# Reading an acidic helical face: an antibody against a RelE/ParE family toxin

A single tryptophan stands out on this target. It sits on a strand, while the rest of the antibody's landing site is helical and rich in glutamate, so a binder has to satisfy an aromatic ring and a cluster of negative charge side by side. The target is a type II toxin-antitoxin system RelE/ParE family toxin from Brevundimonas, and the binder is an antibody Fv with a heavy chain (HC) and a light chain (LC). All structures here are modelled, and whether a substitution helps, hurts or changes nothing is decided by computation, not by experiment.

Target toxin: MTRVIWSAGARAELKKAYDYIAVENPAAAERTVARIEAAAEFVARRNIGRIGRRRGTFEKSVIGTRYILIYTRDEGLGETRIVTVLHSSRDYGR

Starting antibody, HC then LC: VH: EVQLVESGGGLIQPGGSLRLSCAASGLTLSKSKMHWVRQAPGKGLEWVSVLLGQTLIYYADSVKGRFTISRNNSKNTLYLQMNSLRAEDTAIYYCARQDGTNLDSWGQGTLVTVSS VL: DIQMTQSPSSVSASVGDRVTITCRASQGIENALAWYQQKPGKAPQLLIYAASSLQSGVPPRFSGSGSGTDFTLTITSLQPEDFASYYCQQNREISRLTFGGGTKVEIK

Folding the sequences together gives this model.
């Protein structure tokens, strides 16, 4: 079990996602961010993400959204760092 | 029962700093949407800042760059760090919990007075 | 920003009177409008959410109506405990909430 740390980049991506969705559907924006945050807590408890495309990272698709968590784990520090959040419309298997 | 208790207000000179605290009980701050709202003496309510769950933080333009909202999950306490204080920041500061889309629980407020 | 224009700024009334307070949004907010009551020296309390839904424990003499841009709070028979200030608030944009300027309901 590790502590979740959100990088500045990951927070910025979540803010972009929220702001974009909320223009048309504030409730959907809230649900999407809540699911992404819950997925981060889940991978912090159990590292079930797959090995990421970038060296040293893991990836976890966020169920019910079009987003993927990119994260690292430091077992020595007991930390799970969310490096960024990607929209699956890129070449991440949309 | 949800209870929110603000503290840390006081008299400060312009340019000074204060940190407000909002101790919460009956809710888990790490899963909550929390706001700071202020009210200048004899004036209306003015929204200041929100912490939406774990990550999302927004500020009113009037405080952006000077105020920082944060929390300590182990103490179940919300904070507002206020730097570069100005006379127009004089107000009662409330913390409030958002349930759904509404501010359904409010603290009693703490007074911040910025005066020479 | 969604600006909220509230009127009147104050009203003098007697116990038993009907009081109407209006609130206009600068753009459509559907039903994303809340009303708050603030008694002197106290924190605000939620009265009405979603434009017309009463918060638990709020007396039925309070009612809200409207959608889109024009909203109304009505107190059908003013009681002594209703002398307070009232604020509307849009929550269409929860990342930037805005309040109306307030209406002070005073005893005549």
């Amino acid at each position: 079990m590790t502590r979740v740390i959100w990088s500045a980049g990951a927070r910025a991506e979540l803010k972009k996602a929220y702001d974009y969705i909320a223009v048309e559907n504030p409730a959907a924006a809230e649900r999407t961010v809540a699911r992404i945050e819950a997925a981060a807590e889940f991978v912090a408890r159990r590292n079930i993400g797959r090995i990421g495309r970038r060296r040293g990272t893991f990836e976890k698709s966020v169920i019910g959204t079009r987003y993927i968590l990119i994260y690292t784990r430091d077992e020595g520090l007991g930390e799970t760092r969310i490096v960024t959040v990607l929209h699956s419309s890129r070449d991440y298997g949309r | 029962e949800v209870q929110l208790v603000e503290s840390g207000g006081g008299l400060i000179q312009p340019g000074g700093s204060l940190r407000l605290s909002c101790a919460a009980s009956g809710l888990t701050l790490s899963k909550s949407k929390m706001h700071w709202v202020r009210q200048a003496p004899g004036k209306g309510l003015e929204w200041v800042s929100v912490l939406l769950g774990q990550t999302l933080i927004y500020y009113a333009d009037s405080v952006k760059g000077r105020f920082t909202i944060s929390r300590n999950n182990s103490k179940n306490t919300l904070y507002l760090q206020m730097n570069s204080l100005r006379a127009e920041d004089t107000a009662i500061y409330y913390c409030a919990r958002q349930d759904g889309t509404n501010l359904d629980s409010w603290g009693q407020g703490t007074l911040v007075t910025v005066s020479s | 920003d969604i600006q909220m224009t509230q009127s009147p700024s104050s009203v003098s009334a007697s116990v038993g009177d009907r009081v109407t307070i209006t609130c206009r949004a600068s753009q459509g907010i559907e039903n994303a409008l809340a009303w708050y009551q603030q008694k002197p020296g106290k924190a605000p309390q939620l009265l009405i959410y979603a434009a017309s839904s009463l918060q638990s424990g709020v007396p039925p003499r309070f009612s809200g109506s409207g959608s889109g841009t024009d909203f109304t709070l009505t107190i059908t028979s003013l009681q002594p405990e209703d002398f307070a200030s009232y604020y509307c608030q849009q929550n269409r944009e929860i990342s930037r909430l805005t309040f109306g300027g307030g209406t002070k309901v005073e005893i005549k």

Residues are numbered sequentially along each chain. The tryptophan is target Trp6, with target Glu37 and Glu41 close by. In the starting model, the second heavy-chain loop, CDR-H2, covers this area: HC Gln54 and Thr55 reach Trp6 and Glu37, while HC Leu56 packs against target Leu14, Lys15, Tyr18 and Val33. HC Tyr58 holds target Lys15 and Asp19. Elsewhere, HC Lys33 forms a salt bridge with target Glu30, and LC Arg92 hydrogen-bonds to the backbone of target Ala22 and Val23.

## HC G53E and HC G100D

What happens when two glycines, one in CDR-H2 near target Glu37 and one in CDR-H3 near target Glu30, both become acidic? Predicted binding is much weaker, and the starting design remains the incumbent. Both glycines make only marginal contact to begin with, and the model finds no dependable placement for either replacement. Putting negative charge beside glutamates probably causes repulsion, though the pair can't be separated.

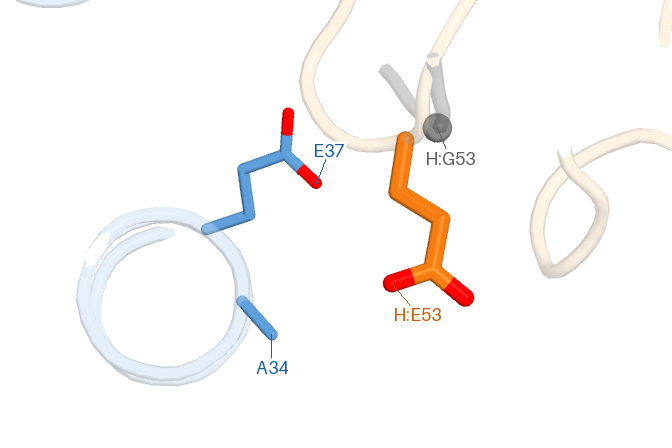
HC G53E laid onto the earlier design's pose, with the old side chain in gray, the new one in orange and target Ala34 and Glu37 in blue. Here and below, any dashes link polar atoms that lie close in one sampled model; some don't hold up in repeat predictions, and the text doesn't count them.

## HC T55N and HC Q98K

Can HC Thr55, at the center of CDR-H2, become asparagine while HC Gln98 in CDR-H3 becomes lysine? Predicted binding is weaker, so the incumbent holds. Asn55 keeps its hydrogen bonds to target Glu37 and its packing on Trp6, but no longer packs on Leu14. HC Gln54 also loses its hydrogen bond to Trp6, and Lys98 finds no steady partner. The more polar Asn55 may suit the greasy side of this pocket less well, but the step doesn't isolate it.

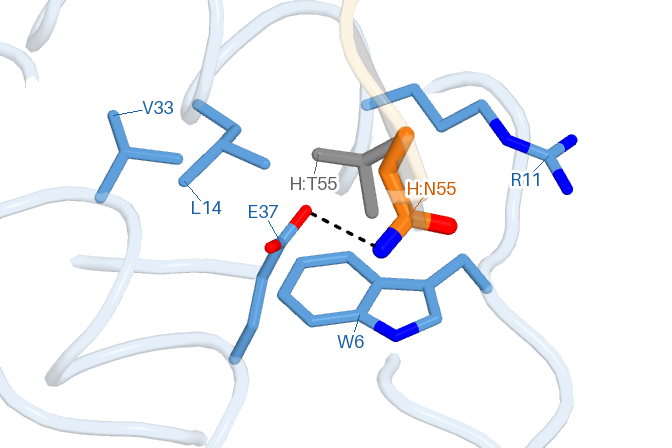
HC T55N, with target Trp6, Arg11, Leu14, Val33 and Glu37.

## HC S30R and HC I57E

What if HC Ser30 in CDR-H1, which has no steady contact, becomes arginine, and HC Ile57 at the edge of CDR-H2 becomes glutamate? Predicted binding is stronger, and this double variant becomes the incumbent. Arg30 forms a salt bridge with target Glu41, a natural match of opposite charges. Residue 57 grazes target Lys15 both before and after, and HC Gln54 gives up its hydrogen bond to Trp6. The new salt bridge is the likeliest source of the gain, but the two substitutions are not tested apart.

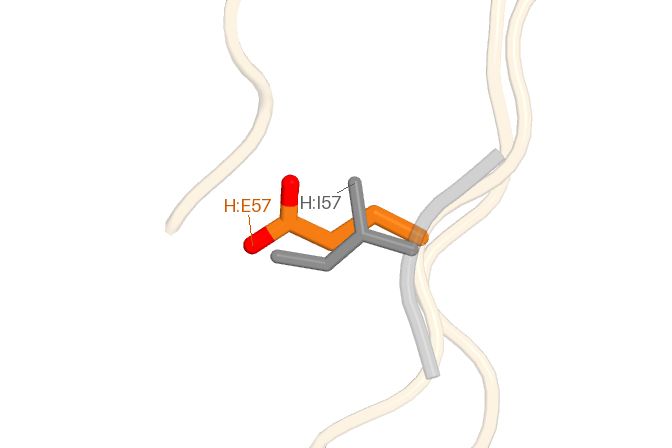
HC I57E, with no target residue close enough to be drawn.

## HC T55S and LC R92P

How does the interface respond if HC Thr55 is trimmed to serine and LC Arg92, in CDR-L3, becomes proline? Much weaker predicted binding is the result, and the incumbent is kept. Thr55 had been packing on target Trp6 and bonding to Glu37, while Arg92 held the backbone of Ala22 and Val23 and packed on Pro26. Neither replacement settles into a dependable position. Proline can't replace arginine's side-chain hydrogen bonds, which may account for part of the loss.

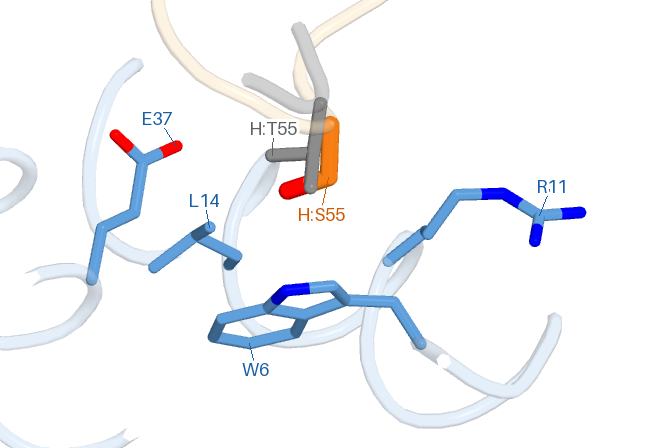
HC T55S, with target Trp6, Arg11, Leu14 and Glu37.

## HC T55F, HC L56M and HC Y58I

Would a more hydrophobic CDR-H2 work, with phenylalanine at 55, methionine at 56 and isoleucine at 58? Predicted binding is much weaker, and the incumbent is unchanged. The whole pose shifts. Phe55 still touches target Glu37 but leaves Trp6, Met56 keeps only Leu14 of its four packing partners, and Ile58 has no steady contact where Tyr58 held Lys15, Tyr18 and Asp19. LC Arg92 loses contacts as well. Phenylalanine may simply be too bulky for position 55, but three substitutions at once leave the blame shared.

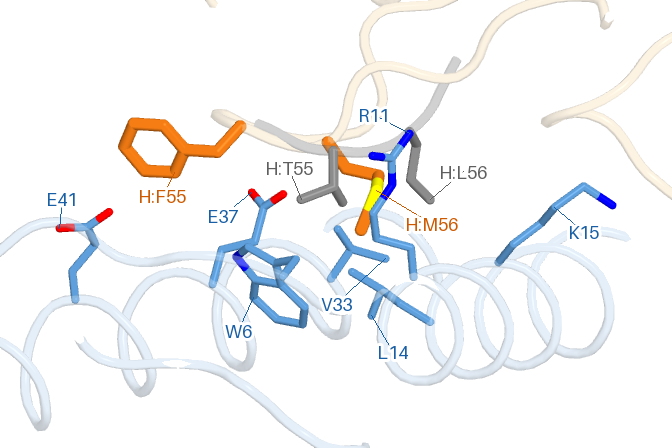
HC T55F and HC L56M, with target Trp6, Arg11, Leu14, Lys15, Val33, Glu37 and Glu41.

## HC T55S

And serine at HC position 55 on its own? Predicted binding comes out weaker, and the incumbent stays. Ser55 still packs on target Trp6, adds Arg11 and keeps a hydrogen bond to Glu37, but its backbone hydrogen bond to Glu37 is gone. HC Gln54 even regains its bond to Trp6, which evidently doesn't compensate. Serine lacks threonine's methyl group, so a little lost hydrophobic surface may matter here.

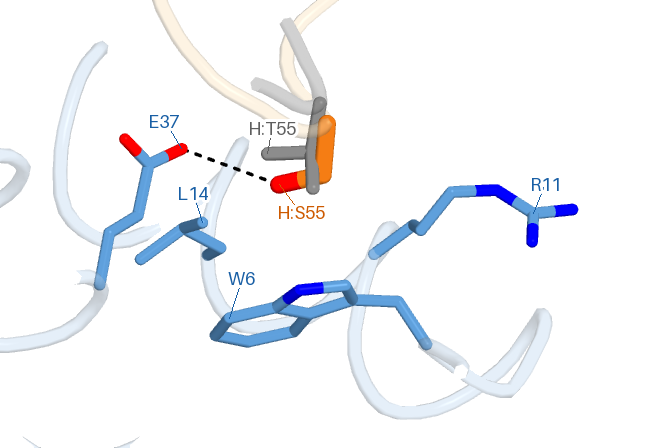
HC T55S alone, with target Trp6, Arg11, Leu14 and Glu37.

## HC R30Y and LC I94E

Could HC Arg30 give way to tyrosine while LC Ile94, in CDR-L3, becomes glutamate? The incumbent survives, since predicted binding is weaker. Tyr30 still packs on and hydrogen-bonds to target Glu41, but the salt bridge is lost. Glu94 gains contacts with target Tyr18, yet places a negative charge close to Glu30. Both changes make the charge pairing poorer, which plausibly outweighs the new hydrogen bonds.

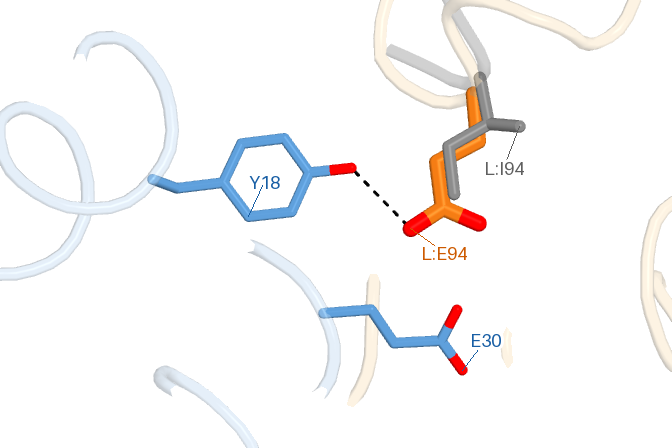
LC I94E, with target Tyr18 and Glu30.

## HC G53N and HC Y58W

What do asparagine at HC position 53 and tryptophan at HC position 58 bring to CDR-H2? Predicted binding is weaker, so neither is carried forward. On paper there are gains: Asn53 packs on target Val33 and Glu37 and hydrogen-bonds to Glu37, and HC Glu57 now forms a salt bridge with Arg11. But Trp58 packs only on Tyr18, giving up Lys15 and the hydrogen bond to Asp19. Losing that polar contact is a possible cause, although the pair is tested only together.

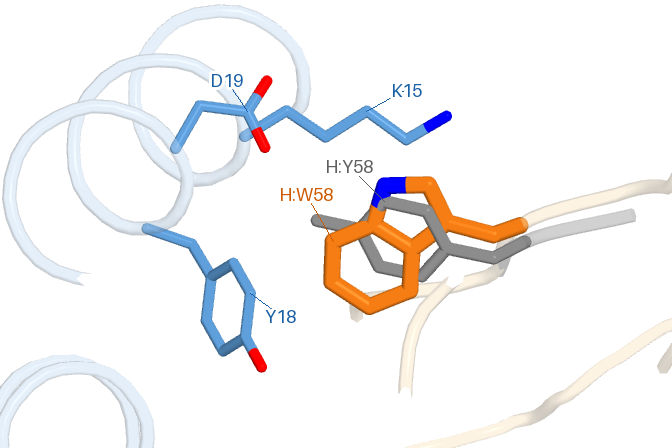
HC Y58W, with target Lys15, Tyr18 and Asp19.

## HC Y58R

Does arginine, with its positive charge, suit HC position 58 beside target Asp19? Predicted binding is much weaker, and Tyr58 remains in the incumbent. The tyrosine packs on target Lys15, Tyr18 and Asp19 and hydrogen-bonds to Asp19; the model offers no trustworthy position for Arg58. The nearby positive charge of Lys15 may work against a second one.

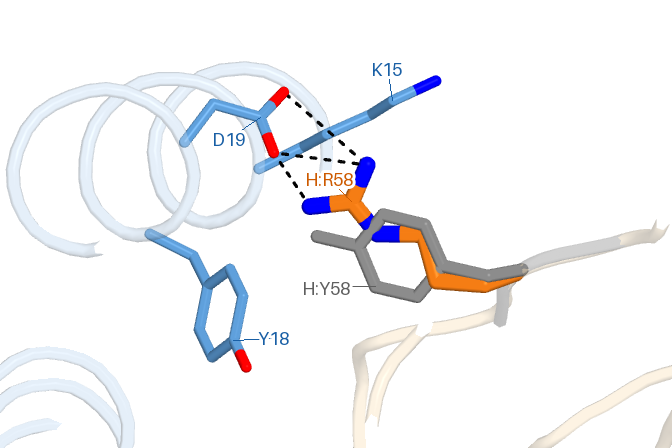
HC Y58R, with target Lys15, Tyr18 and Asp19.

## HC Q54L

Does HC Gln54 need its polar side chain? Predicted binding is about the same with leucine, and the incumbent is retained. The backbone hydrogen bond to target Glu37 persists, as does the packing on Glu37, and Leu54 also packs on Glu41. Because the backbone makes the hydrogen bond, swapping the side chain probably costs little.

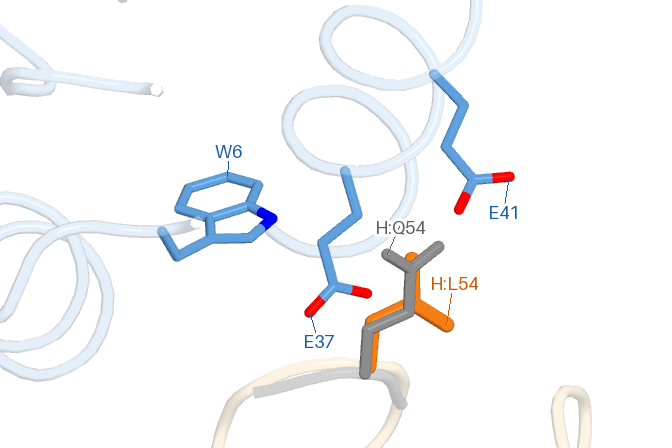
HC Q54L, with target Trp6, Glu37 and Glu41.

## HC Q54L, HC T55V and HC T101P

What if that same leucine arrives with valine at HC position 55 and proline at HC position 101 in CDR-H3? Now predicted binding is stronger, and the triple variant becomes the incumbent. Leu54 behaves as it did alone. Val55 packs on target Trp6 and Arg11 but drops Thr55's hydrogen bonds to Glu37, while residue 101 has no steady contact before or after. Since Q54L alone changes little, the gain likely depends on T55V, T101P or the combination; valine's hydrophobic surface beside Trp6 is one plausible contributor.

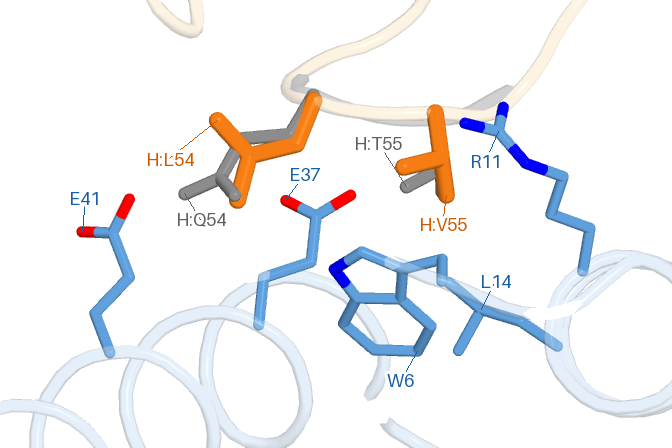
HC Q54L and HC T55V, with target Trp6, Arg11, Leu14, Glu37 and Glu41.

## HC G53S

Can a small hydroxyl at HC position 53 make use of target Glu37? Predicted binding is stronger, and G53S joins the incumbent. Glycine has only a marginal contact there, whereas Ser53 forms a hydrogen bond to Glu37. With a single substitution, the gain belongs to it, and a small, uncharged polar group next to a glutamate is a sensible explanation.

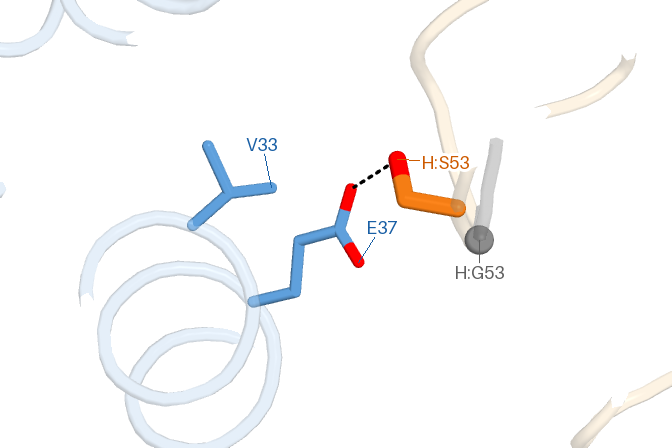
HC G53S, with target Val33 and Glu37.

## HC S53G, LC N91T and LC I94T

What if Ser53 reverts to glycine while two CDR-L3 residues, LC Asn91 and Ile94, become threonine? Predicted binding is weaker, and the incumbent stands. The hydrogen bond from residue 53 to target Glu37 disappears, and the previous step already shows that glycine is the poorer choice there. Thr94 trades packing on Glu30 for a hydrogen bond to Tyr18, residue 91 stays without steady contact, and LC Arg92 loses its bond to the backbone of Ala22. How much the threonines add to the loss is unclear.

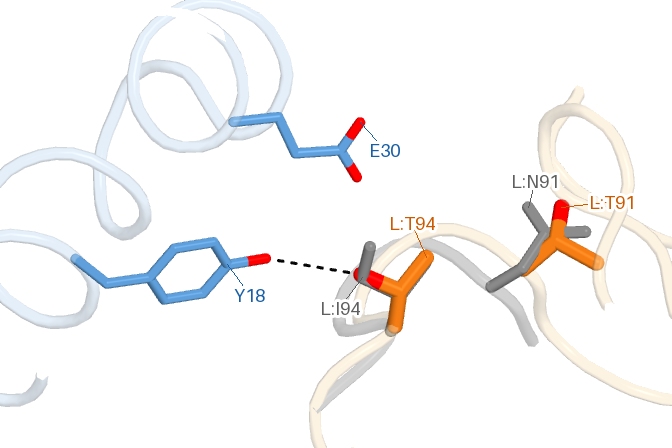
LC N91T and LC I94T, with target Tyr18 and Glu30.

## HC G100K

Does a lysine at HC position 100 in CDR-H3 find a partner on this acidic surface? Predicted binding is about the same, and the incumbent keeps its glycine. Neither Gly100 nor Lys100 makes steady contact with the target, so the long charged side chain probably remains in solvent.

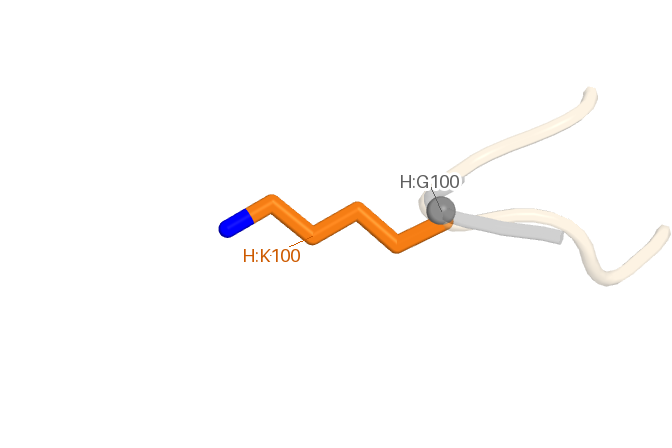
HC G100K, with no target residue close enough to be drawn.

## HC S53Y and HC Y58I

Would moving the aromatic ring, with tyrosine at HC position 53 and isoleucine at 58, serve CDR-H2 as well? Predicted binding is much weaker, and the incumbent is untouched. Tyr53 packs on target Ala34 but loses the hydrogen bond to Glu37. Ile58 packs on Tyr18 but abandons Lys15 and Asp19. HC Leu56 also loses Leu14. Isoleucine can't hydrogen-bond to Asp19 through its side chain, a likely part of the problem, though Tyr53 may share it.

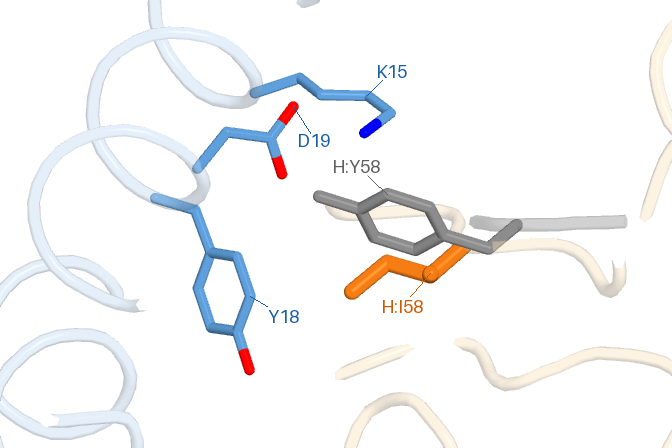
HC Y58I, with target Lys15, Tyr18 and Asp19.

## HC K33S and HC L52M

How much rests on HC Lys33 in CDR-H1 and HC Leu52 in CDR-H2, if they become serine and methionine? Predicted binding is much weaker, and the incumbent stays in place. Met52 still packs on target Tyr18, as leucine did. Ser33 has no steady contact, so the salt bridge to Glu30 is gone. That lost charge pairing is the clearest suspect, though the pair isn't split.

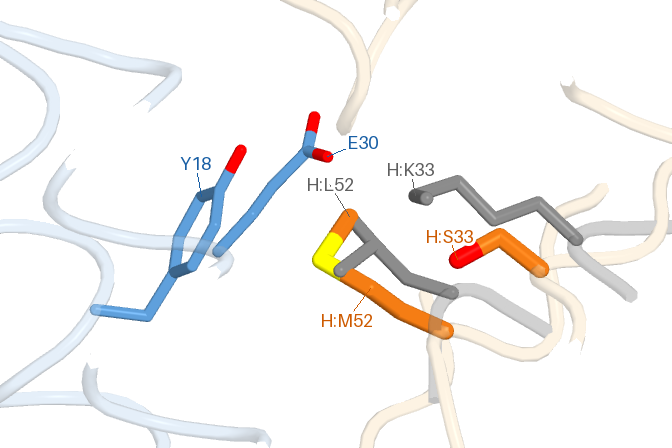
HC K33S and HC L52M, with target Tyr18 and Glu30.

## The design that remains

The overall best is the incumbent from the G53S step. It carries HC S30R, G53S, Q54L, T55V, I57E and T101P, and its predicted binding is much stronger than the starting design's.

Final antibody, HC then LC: VH: EVQLVESGGGLIQPGGSLRLSCAASGLTLRKSKMHWVRQAPGKGLEWVSVLLSLVLEYYADSVKGRFTISRNNSKNTLYLQMNSLRAEDTAIYYCARQDGPNLDSWGQGTLVTVSS VL: DIQMTQSPSSVSASVGDRVTITCRASQGIENALAWYQQKPGKAPQLLIYAASSLQSGVPPRFSGSGSGTDFTLTITSLQPEDFASYYCQQNREISRLTFGGGTKVEIK

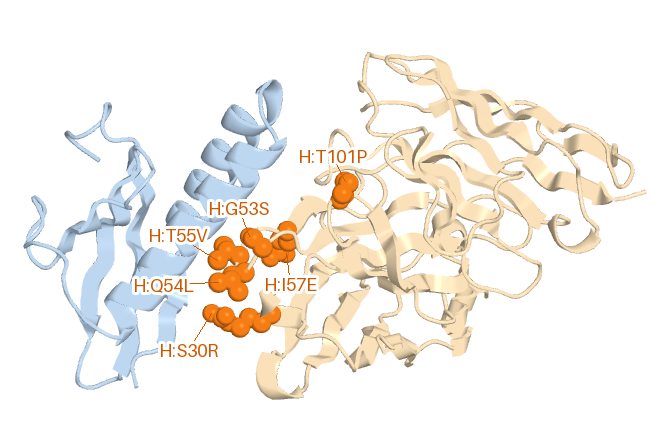
The whole final complex, target in pale blue and binder in pale orange, with side chains that differ from the start as orange spheres.

## What this target wants from a binder

The predictions favor positive charge in CDR-H1, facing the target's glutamates: lysine at HC 33 for Glu30 and, with less certainty, arginine at HC 30 for Glu41. Added acid looks risky here, as the steps with HC G53E, HC G100D and LC I94E suggest, though each came with a partner.

In CDR-H2, HC position 53 favors a small polar residue: serine beats glycine, while larger or charged choices appear only in losing combinations. Position 54 tolerates leucine or glutamine. Position 55, against Trp6, seems to want something compact and branched: threonine beats serine, and valine appears in a winning set. Leucine at 52 and 56 supplies packing on Tyr18 and its neighbors, but neither has been tested alone. Position 58 favors tyrosine, which combines a ring with a hydrogen bond to Asp19; arginine fails there alone, and tryptophan and isoleucine fail in company.

On the light chain, the safer course is to keep Arg92 for its grip on the backbone of Ala22 and Val23, and Ile94 for its packing on Glu30, although neither is tested in isolation. Contact counts alone can mislead: several losing variants gain hydrogen bonds, so a new bond is worth most when existing ones survive.